Scientist: The target is Cingulin from Bacilli, or possibly one domain of it: MALIDIIEKQLADTQRKISDLDDAYHHSCCQFEEKLDDLSVRKNKIINMLQETYDAVEYDLRYSNDSSDMMTLNRILDSYHDDLEQAYHKEYYALSAQEEEYRANYIRQRSEHELTFEELQREKKRELMK

The starting minibinder is: SKIPPVLAVPRAAINAFKSGEISSDLAGEAIDFAYILRKAEEVRLEKVEETDDSEIYDIYAKKDGKYYRARLERDKETDRYEVLSVEEVEEQ

Folding the sequences together gives this model.
């Protein structure tokens, strides 16, 4: 096998590695977006449940003259809402950190393959000048 | 107690959201029951048992010709509720 044929094979292999990385990263981005959407939908369902619970209990209390029951209800549901938001943010940032790490690794690996491709192109040019 | 047992349902849903795995089937049932309660034709609450440390409640709901029961446990010391079961039942 001629040296130029070996270099061409290495160029093709390097291009295939870049293409495979791009495809994997696209898939990772899609999965990340799906996970964030699912997290948001689940949070919103619970927010709606909290509102419905408040409405049901407020209806039962509306003919009461004891405002401490409404204050207690508001305090509990505010606590529930805060707990939910904190849990949402914790998971959101965990998912975001995972994707950021994936992206950093992707950029590094892609850059390494690009440099290899450039080196092979220069080697090919030198060989053709002979 | 001034705190209605119905608050146990959203509490269970938040706990399932936080854990991801623990009680996820039961948390799913509790979330589904909360949506049934939203559009229920009839809702009834019963206290079915009380011990020194806890109270047990049943919430019954009728929706679309079907009857449902959620069984809840209240811890008297902490005033926290847990969903013990959610199931379709015969007319009560």
């Amino acid at each position: 096998m001629a040296l130029i044929d070996i270099i061409e094979k290495q160029l093709a292999d390097t291009q295939r590695k870049i293409s495979d990385l791009d495809d994997a990263y696209h898939h990772s981005c899609c999965q990340f977006e799906e996970k964030l959407d699912d997290l948001s939908v689940r949070k919103n369902k619970i927010i709606n449940m909290l509102q419905e619970t408040y409405d049901a209990v407020e209806y039962d209390l509306r003919y009461s003259n004891d405002s401490s029951d409404m204050m207690t209800l508001n305090r509990i549901l505010d606590s529930y809402h805060d707990d939910l938001e904190q849990a949402y943010h914790k998971e959101y940032y965990a998912l975001s950190a995972q994707e950021e790490e994936y992206r950093a690794n992707y950029i590094r690996q892609r850059s390494e393959h690009e440099l290899t491709f450039e080196e092979l192109q220069r080697e090919k040019k030198r060989e053709l000048m002979k | 107690s001034k705190i209605p047992p119905v608050l146990a349902v959203p509490r269970a849903a938040i706990n399932a959201f936080k854990s991801g795995e623990i009680s996820s089937d039961l948390a799913g049932e509790a979330i589904d029951f909360a949506y049934i309660l939203r559009k229920a034709e009839e809702v009834r609450l019963e206290k079915v048992e009380e011990t020194d440390d806890s109270e047990i409640y049943d919430i019954y709901a009728k929706k679309d010709g079907k009857y449902y029961r959620a069984r809840l446990e209240r811890d008297k010391e902490t005033d926290r509720y847990e969903v013990l079961s959610v199931e379709e039942v015969e007319e009560q």

Colleague: All structures and binding changes here are computed predictions, not experimental observations.

Scientist: Could P10W with I31L boost the binder's affinity for the target?

Colleague: No, the pair is predicted to reduce binding. The changes sit in the binder's first and second helices, respectively. Neither this variant nor the start can be placed reliably on the target, so contacts offer no explanation. The start remains the template, the design we build on.

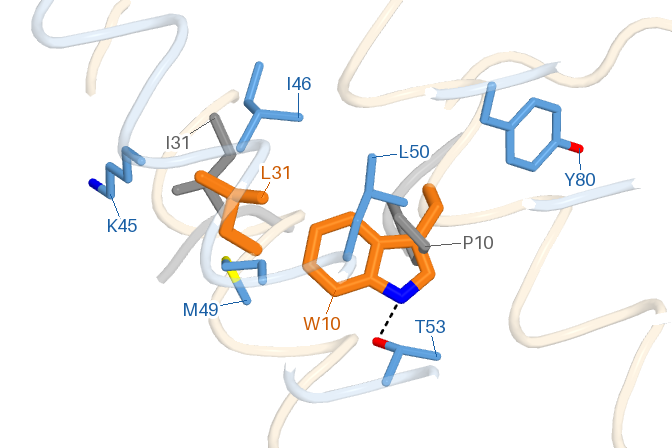
P10W and I31L near target I46, M49 and Y80, with old side chains gray, new ones orange and target residues blue. Throughout, dashed lines are the polar contacts of just the one model drawn; the text goes by what most predictions agree on, which may be fewer bonds.

Scientist: What is the binding consequence of I3M with L7K?

Colleague: Reduced binding is predicted, so the template stays. Both are in the first helix, and L7K puts a charge in place of a hydrophobic side chain, but with the docking still uncertain, the cause is unclear.

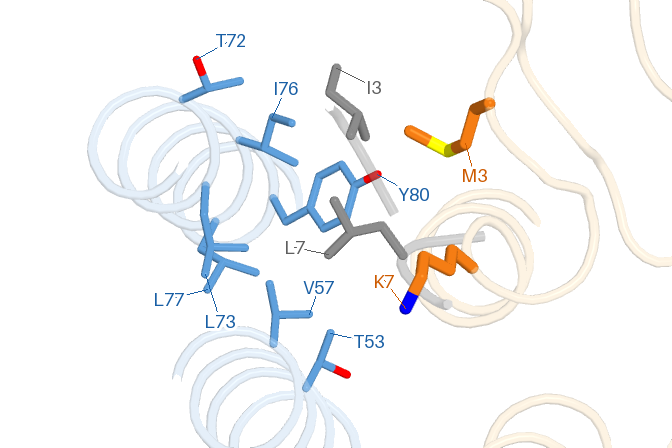
I3M and L7K with target L73, I76, L77 and Y80.

Scientist: Does A27F with Y35R improve recognition of the target?

Colleague: Yes, predicted recognition improves, and this becomes the template. The binder now has a credible position on the target. On its second helix, F27 rests against target R42 and I46, while R35 forms a salt bridge with target E52. The added hydrophobic surface and the charge pairing could both help, and this round cannot separate them.

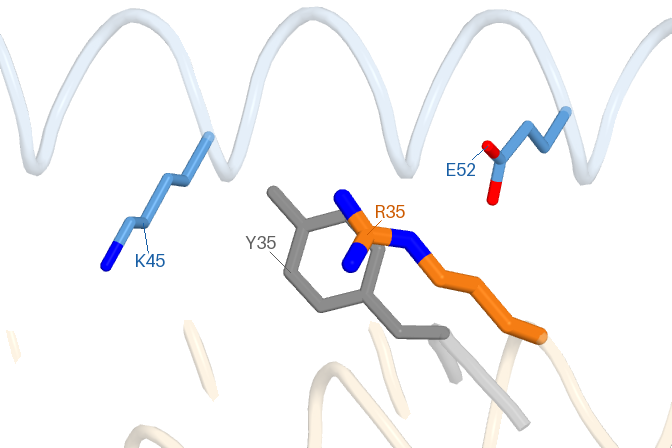
Y35R with target K45 and E52.

Scientist: What's the binding outcome of R11Q?

Colleague: A predicted improvement, which we carry forward. In the first helix, R11 lies against target Y80 and pairs with target D83, whereas Q11 keeps only Y80. Binder L7, V9 and A13 also lose contact with target L73, M49 and I46, respectively, so the contacts don't explain the gain.

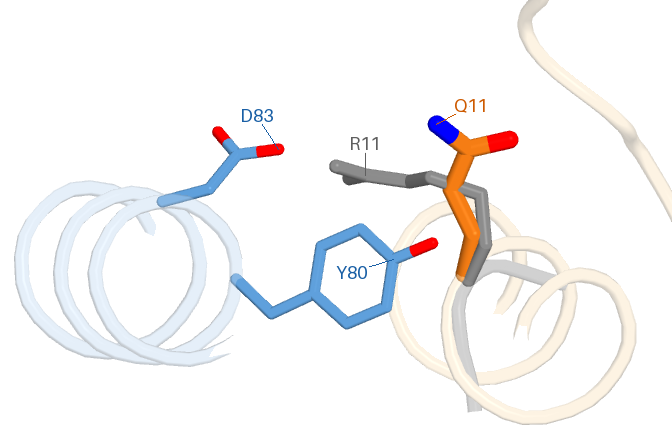
R11Q with target Y80 and D83.

Scientist: Is the binder improved by G20K with S24E?

Colleague: It appears so in the model, and both join the template. Neither original residue holds a steady contact. Now K20, in a loop, grazes target E91, and E24, in the second helix, sits near the similarly charged target D38, normally a drawback. Binder F17 gains a backbone hydrogen bond to target R42, so the benefit may be indirect.

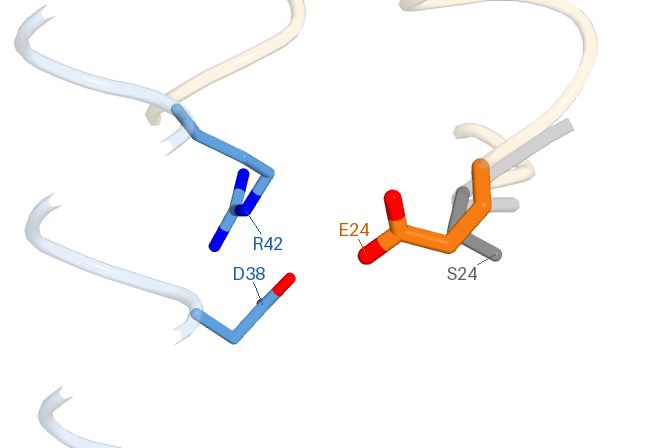
S24E with target D38 and R42.

Scientist: Would A34F hurt how the binder sticks to the target?

Colleague: No, no real effect is expected, and the template keeps A34. This second-helix alanine already meets target M49, and the ring reaches target E52 too. However, binder F17 loses its backbone hydrogen bond, and binder I31 shifts from target I46 to K45, so gains and losses may cancel.

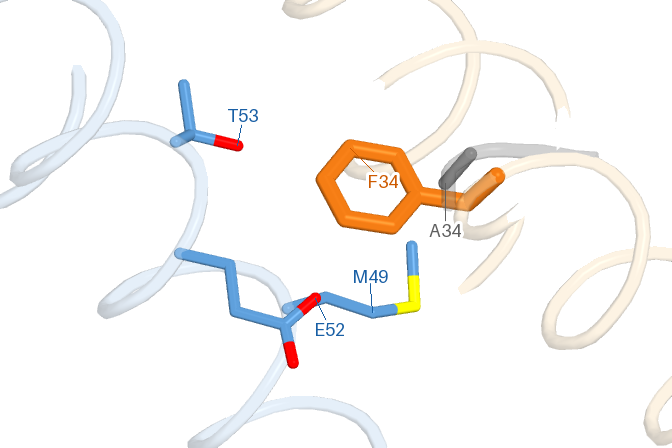
A34F with target M49, E52 and T53.

Scientist: Could S23L boost affinity?

Colleague: No, it is predicted to reduce binding sharply, so we drop it. Binder S23 is a loop residue with no stable target contact, yet with leucine the complex can no longer be modelled reliably. Perhaps the small polar serine helps shape the turn into the second helix.

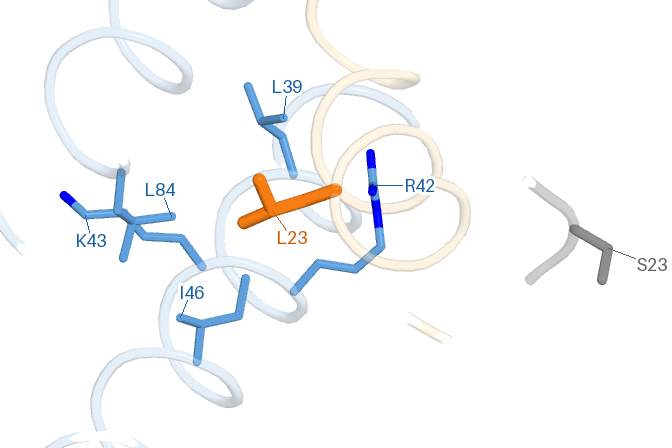
S23L overlaid on the earlier design's pose, with target L39, R42, K43 and I46.

Scientist: How would you summarise the effect of P10N?

Colleague: Enhanced predicted binding, making this the template. In the first helix, P10 touches target M49 and Y80. N10 keeps both, adds target L50 and T53, and hydrogen-bonds to T53, which proline's side chain cannot do. Binder I3 also gains contact with target L73, and binder L7 with target L77 and Y80. A compact polar group may satisfy the threonine while letting the helix settle closer.

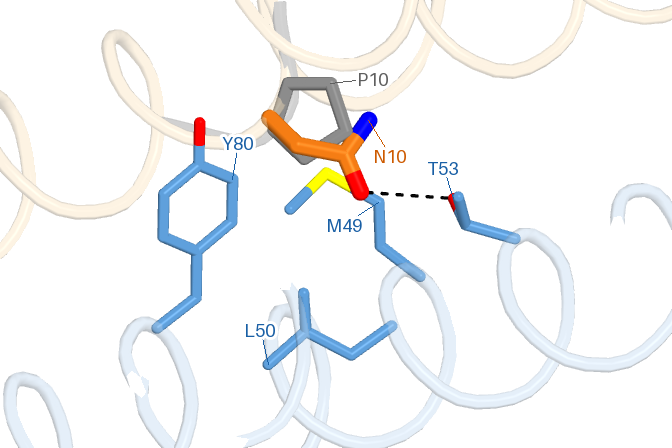
P10N with target M49, L50, T53 and Y80.

Scientist: Does N10M with F27W confer better recognition?

Colleague: No, predicted recognition worsens greatly, and the template stands. Binder N10 nestles by target T53, and binder F27 against target R42, K45 and I46, but the variant has no dependable placement. Methionine gives up the hydrogen-bonding amide, and tryptophan may be too bulky. Either or both could be responsible.

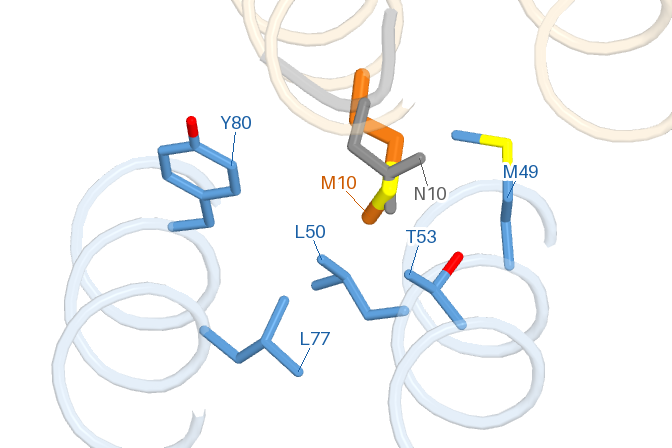
N10M with target M49, L50, T53 and Y80.

Scientist: What comes of A8I?

Colleague: No meaningful shift in predicted binding, so A8 stays. Neither side chain at this first-helix position engages the target, so the extra hydrophobic bulk presumably goes unused. Nearby, binder P4 replaces I3 against target L73.

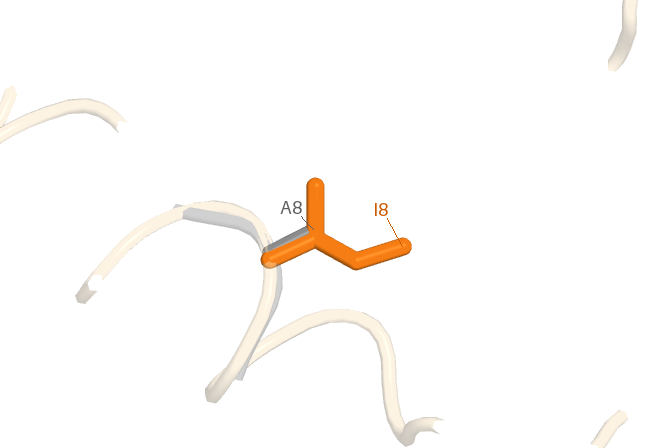
A8I, with no target residue close enough to draw.

Scientist: Is the binder improved by A16G with F27A?

Colleague: It appears not; modelled binding worsens, and neither is kept. A27 loses the ring's contacts with target R42, K45 and I46. In the first helix, G16 loses alanine's light touch on target R42, and F17's backbone bond goes too, though binder I31 picks up target K45. Lost packing is a plausible cause, but glycine may also loosen the helix.

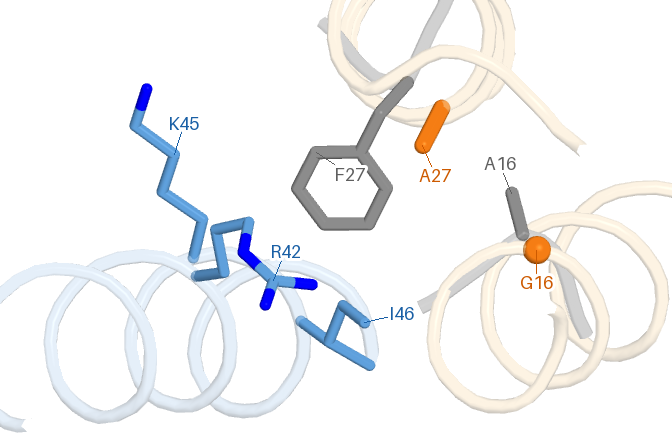
A16G and F27A with target R42, K45 and I46.

Scientist: Would A13P with N15L hurt binding?

Colleague: Yes, it's predicted to hurt badly, so the template is unchanged. Binder A13 sits against target M49, and binder N15 just brushes target D83. With the changes, no convincing arrangement emerges. Proline may disrupt the first helix, since it cannot donate a backbone hydrogen bond, but this round doesn't isolate it.

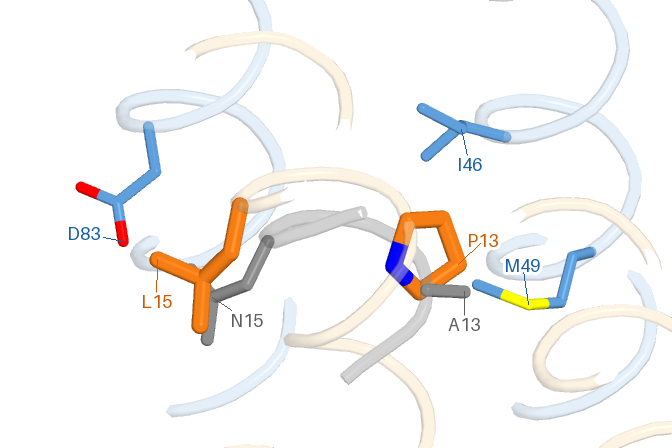
A13P and N15L with target I46, M49 and D83.

Scientist: Could I14V strengthen binding?

Colleague: No, binding is expected to stay level, and we retain I14. From the first helix, isoleucine reaches target I46, L50 and Y80, while the shorter valine meets target L84 instead. This hydrophobic patch seems to accommodate either branched side chain.

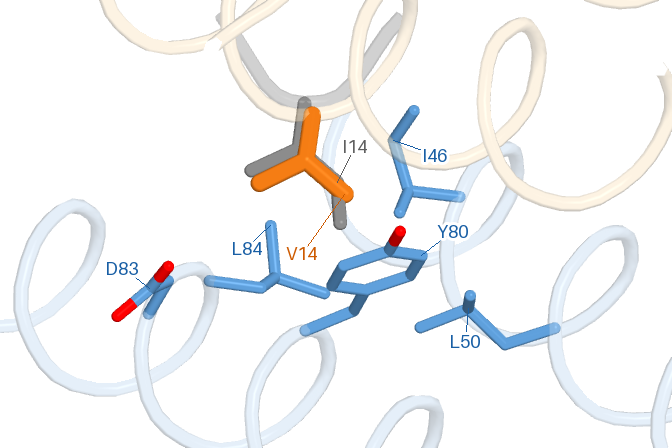
I14V with target I46, L50, Y80 and L84.

Scientist: What is the consequence of A13L with R38Q?

Colleague: Essentially unaltered binding in the model, so neither is adopted. Binder L13 meets target M49, as alanine does. In the second helix, Q38 still touches target E52 but trades arginine's salt bridge for hydrogen bonds to target T53 and the M49 backbone. Binder I31 gains target K45, binder I14 loses target I46 and L50, and binder F17 loses its backbone bond. These exchanges may balance out.

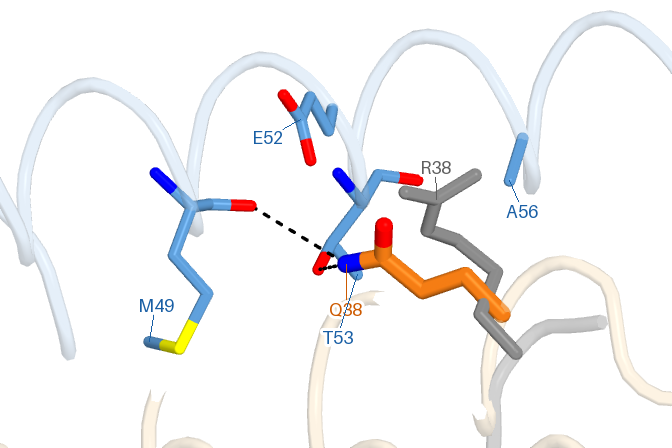
R38Q with target M49, E52 and T53.

Scientist: Does L7I with F27M improve recognition?

Colleague: No, predicted recognition is about the same, and the template holds. Binder I7 keeps target L77 and Y80 but loses target I76 and a backbone hydrogen bond to Y80. Binder M27 keeps target R42 and I46 but loses K45. New packing by binder K18, I31 and R35 against target D83, K45 and E52, respectively, may compensate.

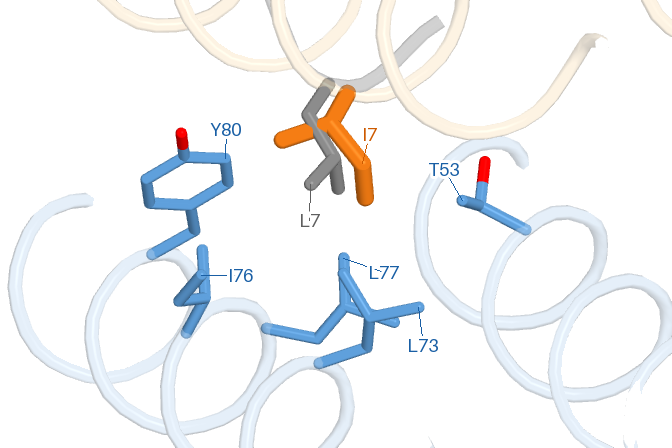
L7I with target I76, L77 and Y80.

Scientist: What's the binding outcome of R74K?

Colleague: No meaningful shift is predicted, so R74 stays. The change preserves a positive charge on the binder's third strand, where neither residue engages the target. Binder L7 loses its packing against target Y80, apparently at little cost.

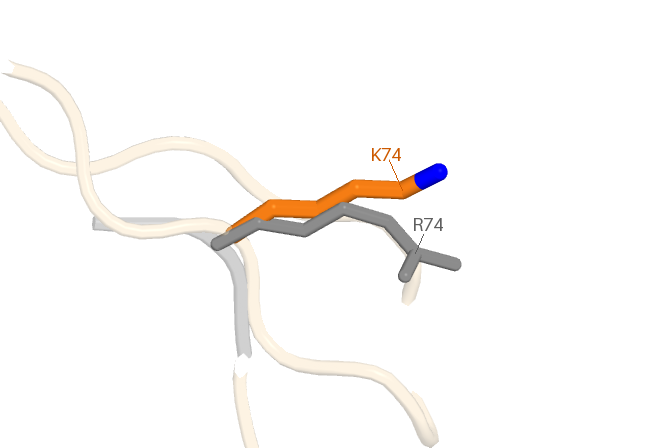
R74K, with no target residue near enough to show.

Scientist: Which design comes out best overall?

Colleague: The template from the P10N round, which is predicted to bind far better than the start, with a confidently modelled interface. It carries P10N, R11Q, G20K, S24E, A27F and Y35R.

Its sequence is: SKIPPVLAVNQAAINAFKSKEISEDLFGEAIDFARILRKAEEVRLEKVEETDDSEIYDIYAKKDGKYYRARLERDKETDRYEVLSVEEVEEQ

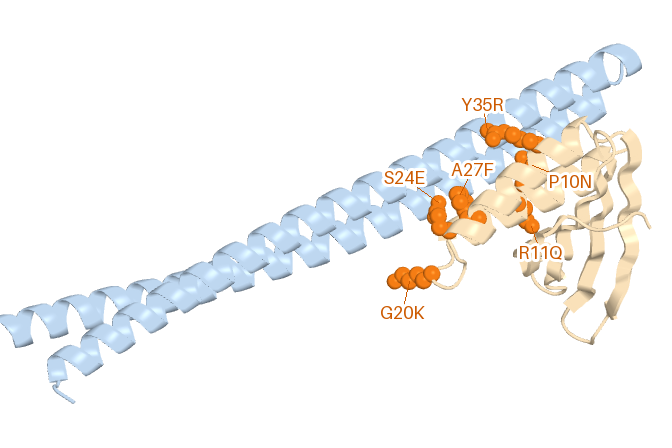
The whole final complex, with the target pale blue, the binder pale orange and side chains that differ from the start as orange spheres.

Scientist: So what does this target want from a binder?

Colleague: The predictions favor two helices covering its hydrophobic helical surface. On the binder's first helix, aliphatic I3 and L7 cover the target patch of L73, I76, L77 and Y80, and branched I14 meets target I46, L50 and Y80. Binder F17 spreads its aromatic ring among target L39, R42, K43, I46, L84, A87 and Y88. The gains traceable to single changes are both neutral amides: binder N10, which bonds to target T53, and Q11, beside target Y80.

On the second helix, the models favor a sizeable hydrophobic residue at 27, phenylalanine or perhaps methionine, with I31 and A34 against target M49. Complementary charges border this core. In the final model, binder R35 and R38 pair with target E52, binder K18 and R80 with target D83, and binder E24 with target R42.

The predictions argue against leucine at binder position 23. From paired changes only, they also caution against proline or glycine in the middle of the first helix, bulky residues at 10, lysine at 7, and alanine or tryptophan at 27. Extra hydrophobic bulk at 8 or 34 brings no predicted gain, so side chains should be chosen to fit the surface they face.